# Shaping an antibody Fv against a YbjN domain-containing protein

The target is a YbjN domain-containing protein from Flavobacteriaceae.

Target sequence: MNNKEIAAELSKLNNIRIVDDNPGYWVILLENFQLHIITDEKANRMRIICPIKDTSDLKKNQLKEAMQAHFHKALDTKYAIYDERIWSVYTHYLKELTAEMFLDAISQVFHGANNFGDSYSSSNLFFSAGDT

Starting Fv, numbered sequentially along its heavy (H:) and light (L:) chains: VH: DVQLQESGPSLVKPSQTLSLTCSVTGDSITNSRWSWIRKFPGNRLEYMGYVTKSGGTRYNPSLKSRISITRDTSKNQYYLDLNSVTTEDTATYYCANDDDGYWGQGTLVTVSA VL: DIVLTQSPATLSVTPGNSVSLSCRASQSVLAFLHWYQQKSHESPRLLIKYAAALESGIPSRFRGRGRGTRFRLSINSVETEDFGMYFCQQSLKTLHTFGGGTKLEIK

Predicted complex (target, then binder):
Amino acid sequence: MNNKEIAAELSKLNNIRIVDDNPGYWVILLENFQLHIITDEKANRMRIICPIKDTSDLKKNQLKEAMQAHFHKALDTKYAIYDERIWSVYTHYLKELTAEMFLDAISQVFHGANNFGDSYSSSNLFFSAGDT
Amino acid sequence: DVQLQESGPSLVKPSQTLSLTCSVTGDSITNSRWSWIRKFPGNRLEYMGYVTKSGGTRYNPSLKSRISITRDTSKNQYYLDLNSVTTEDTATYYCANDDDGYWGQGTLVTVSA
Amino acid sequence: DIVLTQSPATLSVTPGNSVSLSCRASQSVLAFLHWYQQKSHESPRLLIKYAAALESGIPSRFRGRGRGTRFRLSINSVETEDFGMYFCQQSLKTLHTFGGGTKLEIK
């Protein structure tokens, strides 16, 4: 994808409020979560970052649980701490990104953020052999 | 609409504790984080610290252990205590939910013998 | 800590002309950069969030742009009500920081 294609895909979504629409930097609101979509066409990178909560609001063991979730539940996202805040984060190459992958990345970042403290899942899907 | 109002003394003597109250109307203080911000003479703004939705706090390191931010959810108020003040603490003090752009009108506190 | 440097310190303009204000960050703040207006004896008023998102009720003559370390606030056709102080604020770190301000005054 490129910046024009990113903007076009975002404009099609009807369950998202676009807060900022700059080429290379978009801010969208999905429920009560702000997703920041950042591209660098020169470096061939795309990131989606979503702030979740202040670390002072964390309960016991939530950081350990978030780390454990990276093995089976977070899929292509990760939880990360930056400056006393926990974030849901996705990164990918921009040119190799398809529209389907991009929309899935938005969904994964949102679900990872929304499920923090509960399932810690980027979707409701668990990677379990023979389990469906 | 969310509204914030600072209250407290306008004059504090050096070495004393500056204590301010922020009264919040239009929303519960448990729904957001709330901050104290001050403006010095000469228009320099300093973010002093905040209290989170769950009551956690974080303070500007420049204030070290002199600062305390507390709240009373039953009164829908939060508070600033700044210990051991000097004349350099003379400023206009604002309470704010600056994430959403809500500010009190500010209260000038002068620290003078 | 993230230091925000605003320039110029003072900007004199005749109403009807356009101006541009600068804010530089000592390190990248992505687009977690906001613009405030403060008139004499008033509290700060949020104009723009996330570098470019115009707040509700703010006139469209205000425009923001930038990301990373370099940001600008533009005012097309300045009106007499626009004179006052303008501050940038970063929120990438939870202990926010502010620029030193730009005073917009009548020429």

All structures and binding effects here come from computation, not measurement.

## The light-chain loops and CDR-H2

The L:F32L/L:T94Y design is set against the starting Fv, our initial reference, and its predicted binding is far weaker. In the reference, L:F32 in CDR-L1 lies against target H36, I49 and W87, while L:T94 in CDR-L3 touches target R85 and hydrogen-bonds through its backbone to target D83. Leucine may underfill the first site, or tyrosine crowd the second, but there is no reliable model of the new complex to tell us.

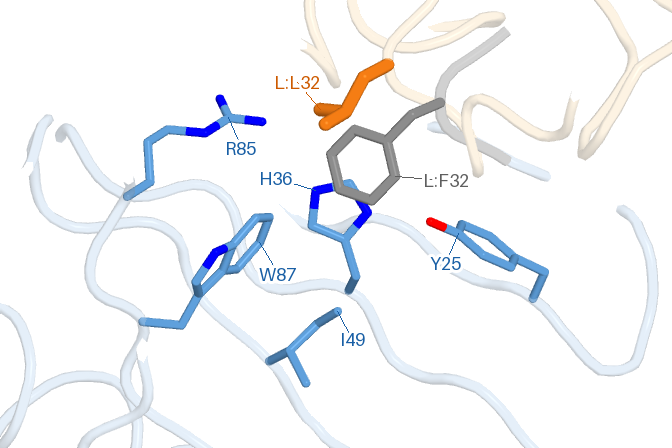
L:F32L, with the old side chain gray, the new one orange, and target residues including H36, I49 and W87 blue. Here and below, any dashes link polar atoms that lie close in one sampled model; only those that persist from model to model count as bonds in the text.

With H:S54N/L:A52Y installed, the Fv is predicted to be a poorer binder. In CDR-H2, asparagine still touches target D57 but loses the hydrogen bonds that serine makes to it. In CDR-L2, tyrosine replaces a scarcely engaged alanine and reaches target V19, N22 and Y25, while framework L:R63 gains a salt bridge to target D21. The lost hydrogen bonds may outweigh these additions.

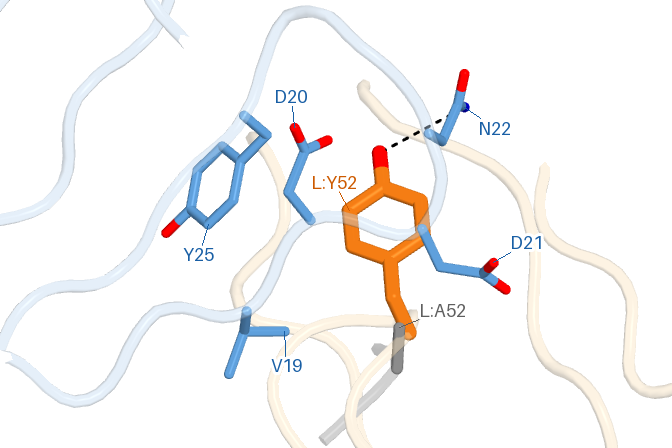
L:A52Y beside target V19, N22 and Y25.

The pair L:F32G/L:L92F severely hinders modelled binding. Glycine removes the ring that meets target H36, I49 and W87, and phenylalanine enlarges a side chain already seated against target Y82 and W87. No trustworthy pose emerges, so damage to this shared hydrophobic patch is only an inference.

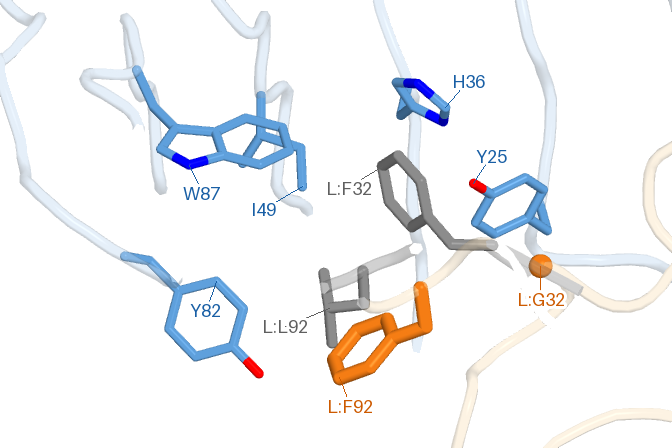
L:F32G/L:L92F among target H36, I49, Y82 and W87.

Compared with the reference, L:L92F/L:T94S is computed to bind less well. Phenylalanine keeps target Y82 but loses W87, suggesting that a flat ring fits here less snugly than branched leucine. Serine retains the backbone hydrogen bond to target D83 and adds one from its hydroxyl, but gives up contact with target R85. Either replacement could carry the cost.

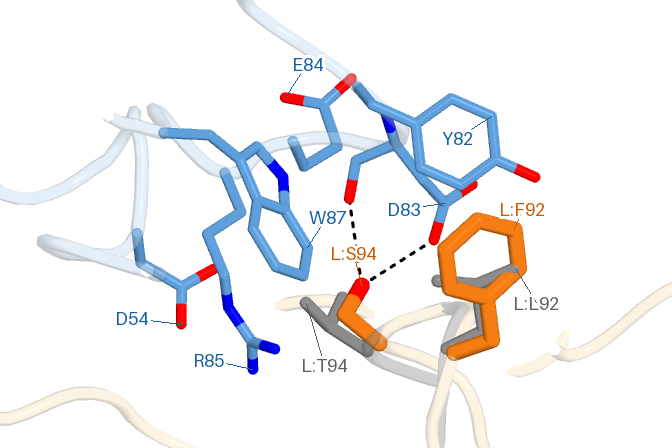
L:L92F/L:T94S with target Y82, D83, R85 and W87.

Carrying H:R58Q/L:A31Q, the Fv is expected to be a much poorer binder. In the reference, H:R58 forms a salt bridge with target D83, hydrogen-bonds to its backbone and leans on target E84. Neutral glutamine cannot supply the charge that suits this acidic loop. L:A31 sits against target Y25, where a longer side chain may not fit. Both explanations are tentative, because the design cannot be placed with confidence.

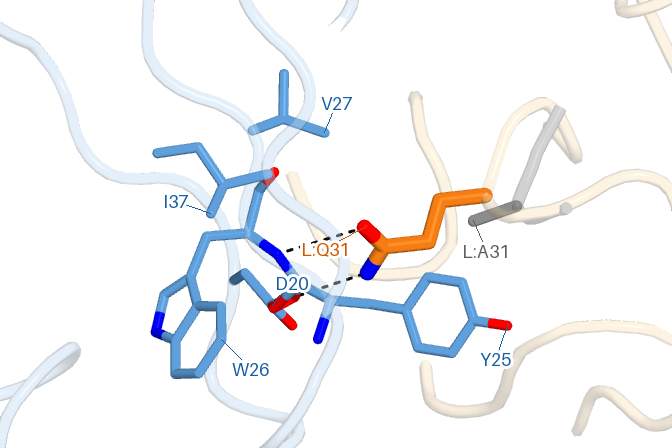
L:A31Q near target D20, Y25 and V27.

## Around the aromatic patch

For this Fv, L:A52S/L:S91T is about neutral in predicted binding, so the reference stays. Both positions only graze the target before and after, L:52 near target N22 and L:91 near target R85, which may be why these modest replacements are tolerated. Elsewhere, target D54 trades a hydrogen bond with H:Y50 for a salt bridge with H:R33, and L:T94 slips off target R85.

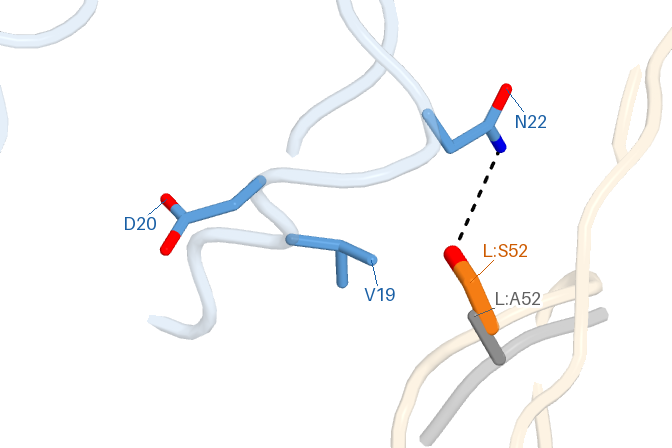
L:A52S beside target V19, D20 and N22.

Set against the reference, L:L30D/L:S91R falls far behind in computed binding. L:L30 lightly brushes target Y25, I38, R47 and I49, a largely nonpolar setting where aspartate could be costly to desolvate despite the arginine. At L:91, the replacement would put bulk and positive charge near target R85. Without a dependable pose, neither idea can be checked.

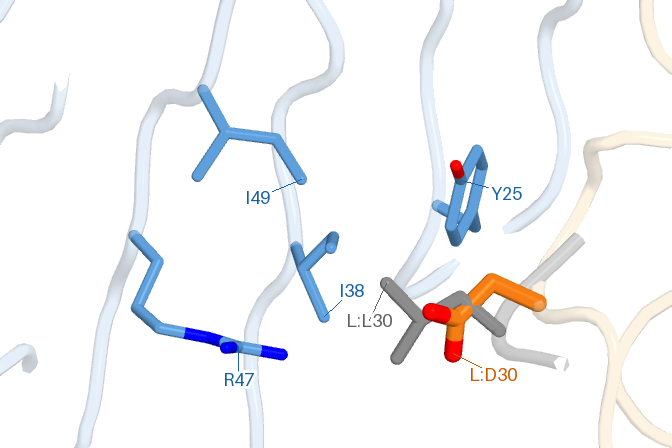
L:L30D with target Y25, I38, R47 and I49.

With L:L30V/L:F32L in place, the Fv is predicted to bind far more weakly. Valine actually settles closer to target Y25 and I38, but leucine at L:32 keeps only target H36, losing I49 and W87. Together with the earlier replacements of L:F32, this suggests that the broad aromatic ring is needed to span the patch, although none of these designs changes it alone.

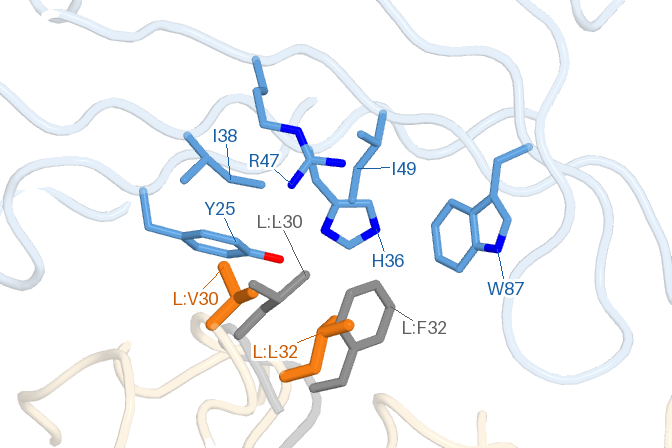
L:L30V/L:F32L among target Y25, H36, I38, I49 and W87.

## CDR-L2 and the neighbouring loops

The pair H:S54R/L:Y50V helps predicted binding and becomes the reference for the designs that follow. Arginine gives up serine's side-chain hydrogen bond to target D57 but keeps the backbone one, and lies along target D57 and K59 despite the lysine's like charge. Valine retains target V27 and Q34, shedding tyrosine's hydrogen bond to Q34 and its contact with target H36.

New backbone hydrogen bonds link L:A31 to target Y25 and L:S91 to target R85, and L:R63 pairs with target D21, while H:R58 and L:R67 lose hydrogen bonds to the target backbone. Perhaps the smaller side chain at L:50 lets the Fv reseat, but the credit cannot be divided between the replacements.

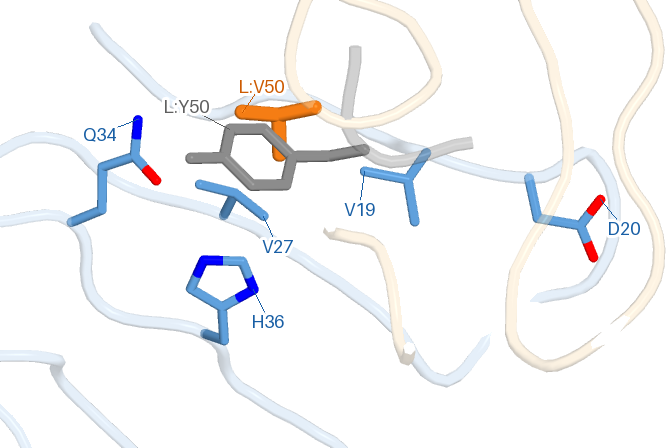
L:Y50V beside target V27, Q34 and H36.

Against this new reference, L:A53N/L:L92Y shows much weaker modelled binding. Asparagine turns a simple contact with target R17 into a hydrogen bond and touches target V19, which looks harmless. Tyrosine preserves the contact with target Y82 and the backbone hydrogen bond to target R85, but loses W87, just as phenylalanine does. That makes L:L92Y the likelier cause.

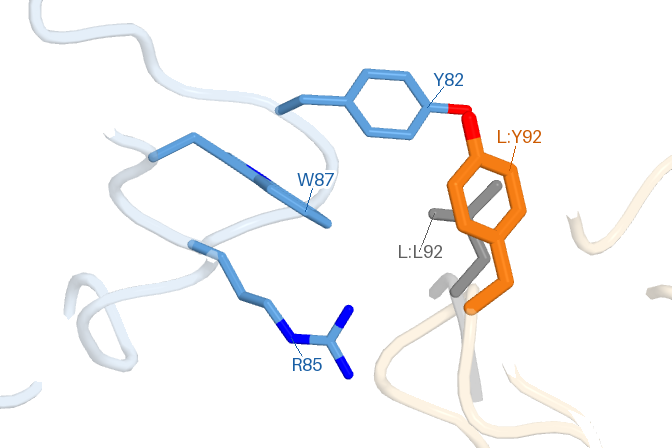
L:L92Y with target Y82, R85 and W87.

Once L:L30W/L:T94D is installed, the Fv is expected to be a far poorer binder. Tryptophan extends the contact at L:30 from target Y25 to I49 and Y82. Aspartate keeps the backbone hydrogen bond at L:94, but brings negative charge close to target D54 and D83, and H:R58 loses its hold on target D83 and E84. Repulsion in this acidic region plausibly overwhelms the added packing.

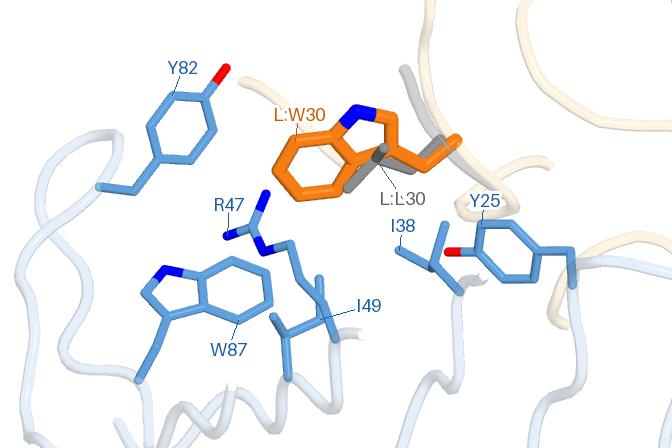
L:L30W among target Y25, I49 and Y82.

The combination L:A31V/L:L92Y strongly hinders computed binding. In the reference, L:A31 nestles against target V19 and Y25, with its backbone hydrogen-bonded to Y25, so a branched valine may crowd it. Tyrosine at L:92 may again forfeit target W87. The complex is too uncertain to reveal the new contacts.

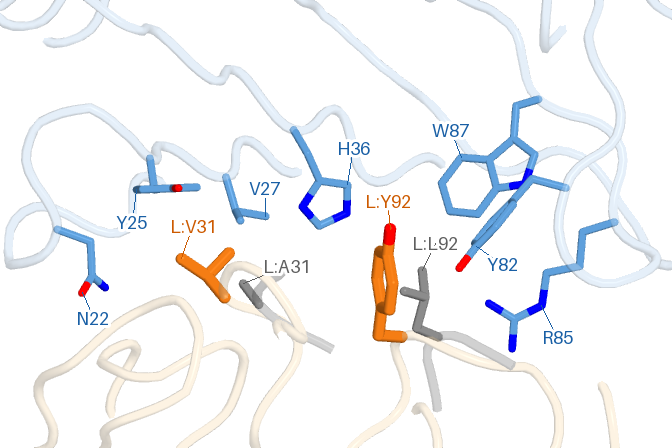
L:A31V/L:L92Y with target Y25, V27, Y82 and W87.

When L:V50T/L:L92D is compared with the reference, its predicted binding is far inferior. Threonine, similar in shape to valine but polar, keeps target V27 and exchanges Q34 for Y25. Aspartate hydrogen-bonds to target Y82, but loses the contact with target W87 and the backbone bond to target R85. L:A31 also loses its bond to target Y25. A carboxylate seems a poor substitute for leucine beside these aromatic rings, though threonine may contribute to the drop.

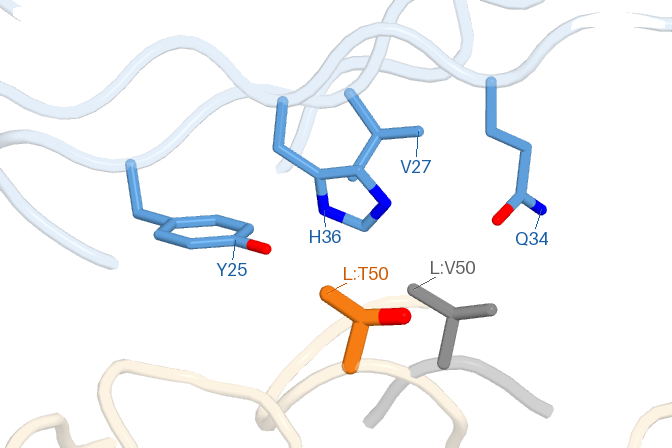
L:V50T beside target Y25, V27, Q34 and H36.

With L:A52S/L:A53I added, the Fv is predicted to be a better binder, and both replacements are kept. Serine stays against target V19 and adds a hydrogen bond to the backbone of target I18. Isoleucine retains target R17 and reaches target L29, extending the nonpolar contact, while the backbone of L:G66 gains a hydrogen bond to target D20. L:A52S also appears in the earlier neutral design, but with a different partner and reference, so isoleucine cannot be given sole credit.

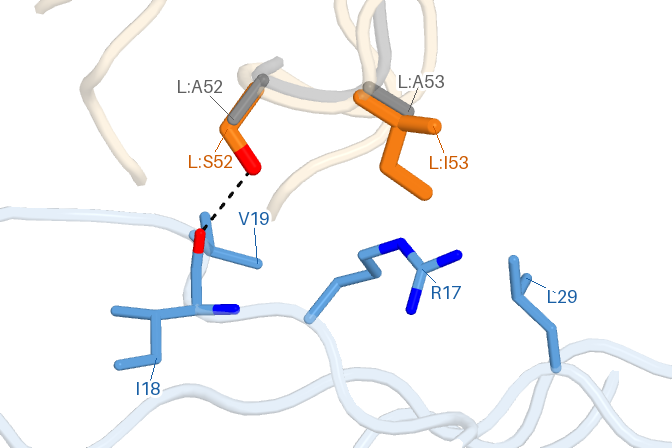
L:A52S/L:A53I with target R17, I18, V19 and L29.

## The interface as a whole

The best design overall carries H:S54R/L:Y50V/L:A52S/L:A53I and is predicted to bind far better than the starting Fv, with a confidently modelled interface.

Final sequence: VH: DVQLQESGPSLVKPSQTLSLTCSVTGDSITNSRWSWIRKFPGNRLEYMGYVTKRGGTRYNPSLKSRISITRDTSKNQYYLDLNSVTTEDTATYYCANDDDGYWGQGTLVTVSA VL: DIVLTQSPATLSVTPGNSVSLSCRASQSVLAFLHWYQQKSHESPRLLIKVASILESGIPSRFRGRGRGTRFRLSINSVETEDFGMYFCQQSLKTLHTFGGGTKLEIK

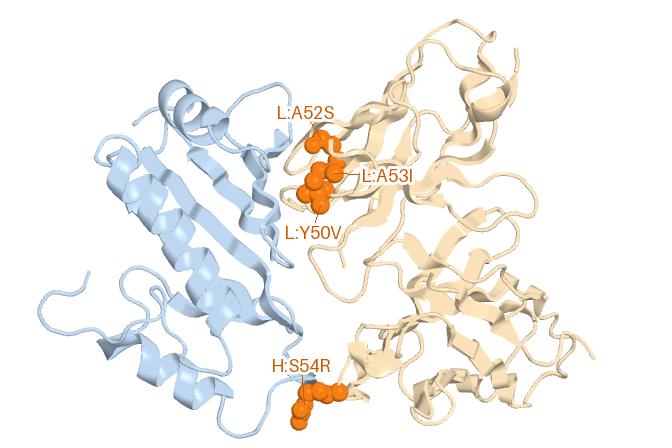
The final complex, with the target pale blue, the binder pale orange and the side chains that differ from the start as orange spheres.

The predictions favor a hydrophobic centre around target W87, with phenylalanine at L:32 also reaching target H36, and leucine at L:92 also reaching target Y82. Nearby, they favor a small alanine at L:31 against target V19 and Y25. In CDR-L2, the preferred combination is compact valine at L:50, a small hydrogen-bonding serine at L:52 and a larger aliphatic residue at L:53.

Around this centre, arginines meet the target's acids: H:R33 pairs with target D54, H:R58 with target D83, and framework L:R63 and L:R65 with target D21. Backbone hydrogen bonds from H:R54 to target D57 and from L:T94 to target D83 complete the rim.

The predictions disfavor designs that shrink L:32, make L:92 aromatic or acidic, enlarge L:31, neutralize H:58, or place aspartate at L:30 or L:94 or arginine at L:91. Since replacements always come in pairs, these preferences are inferences, best supported at L:32 and L:92. Extra contacts elsewhere do not rescue predicted binding in any design where either position loses touch with target W87.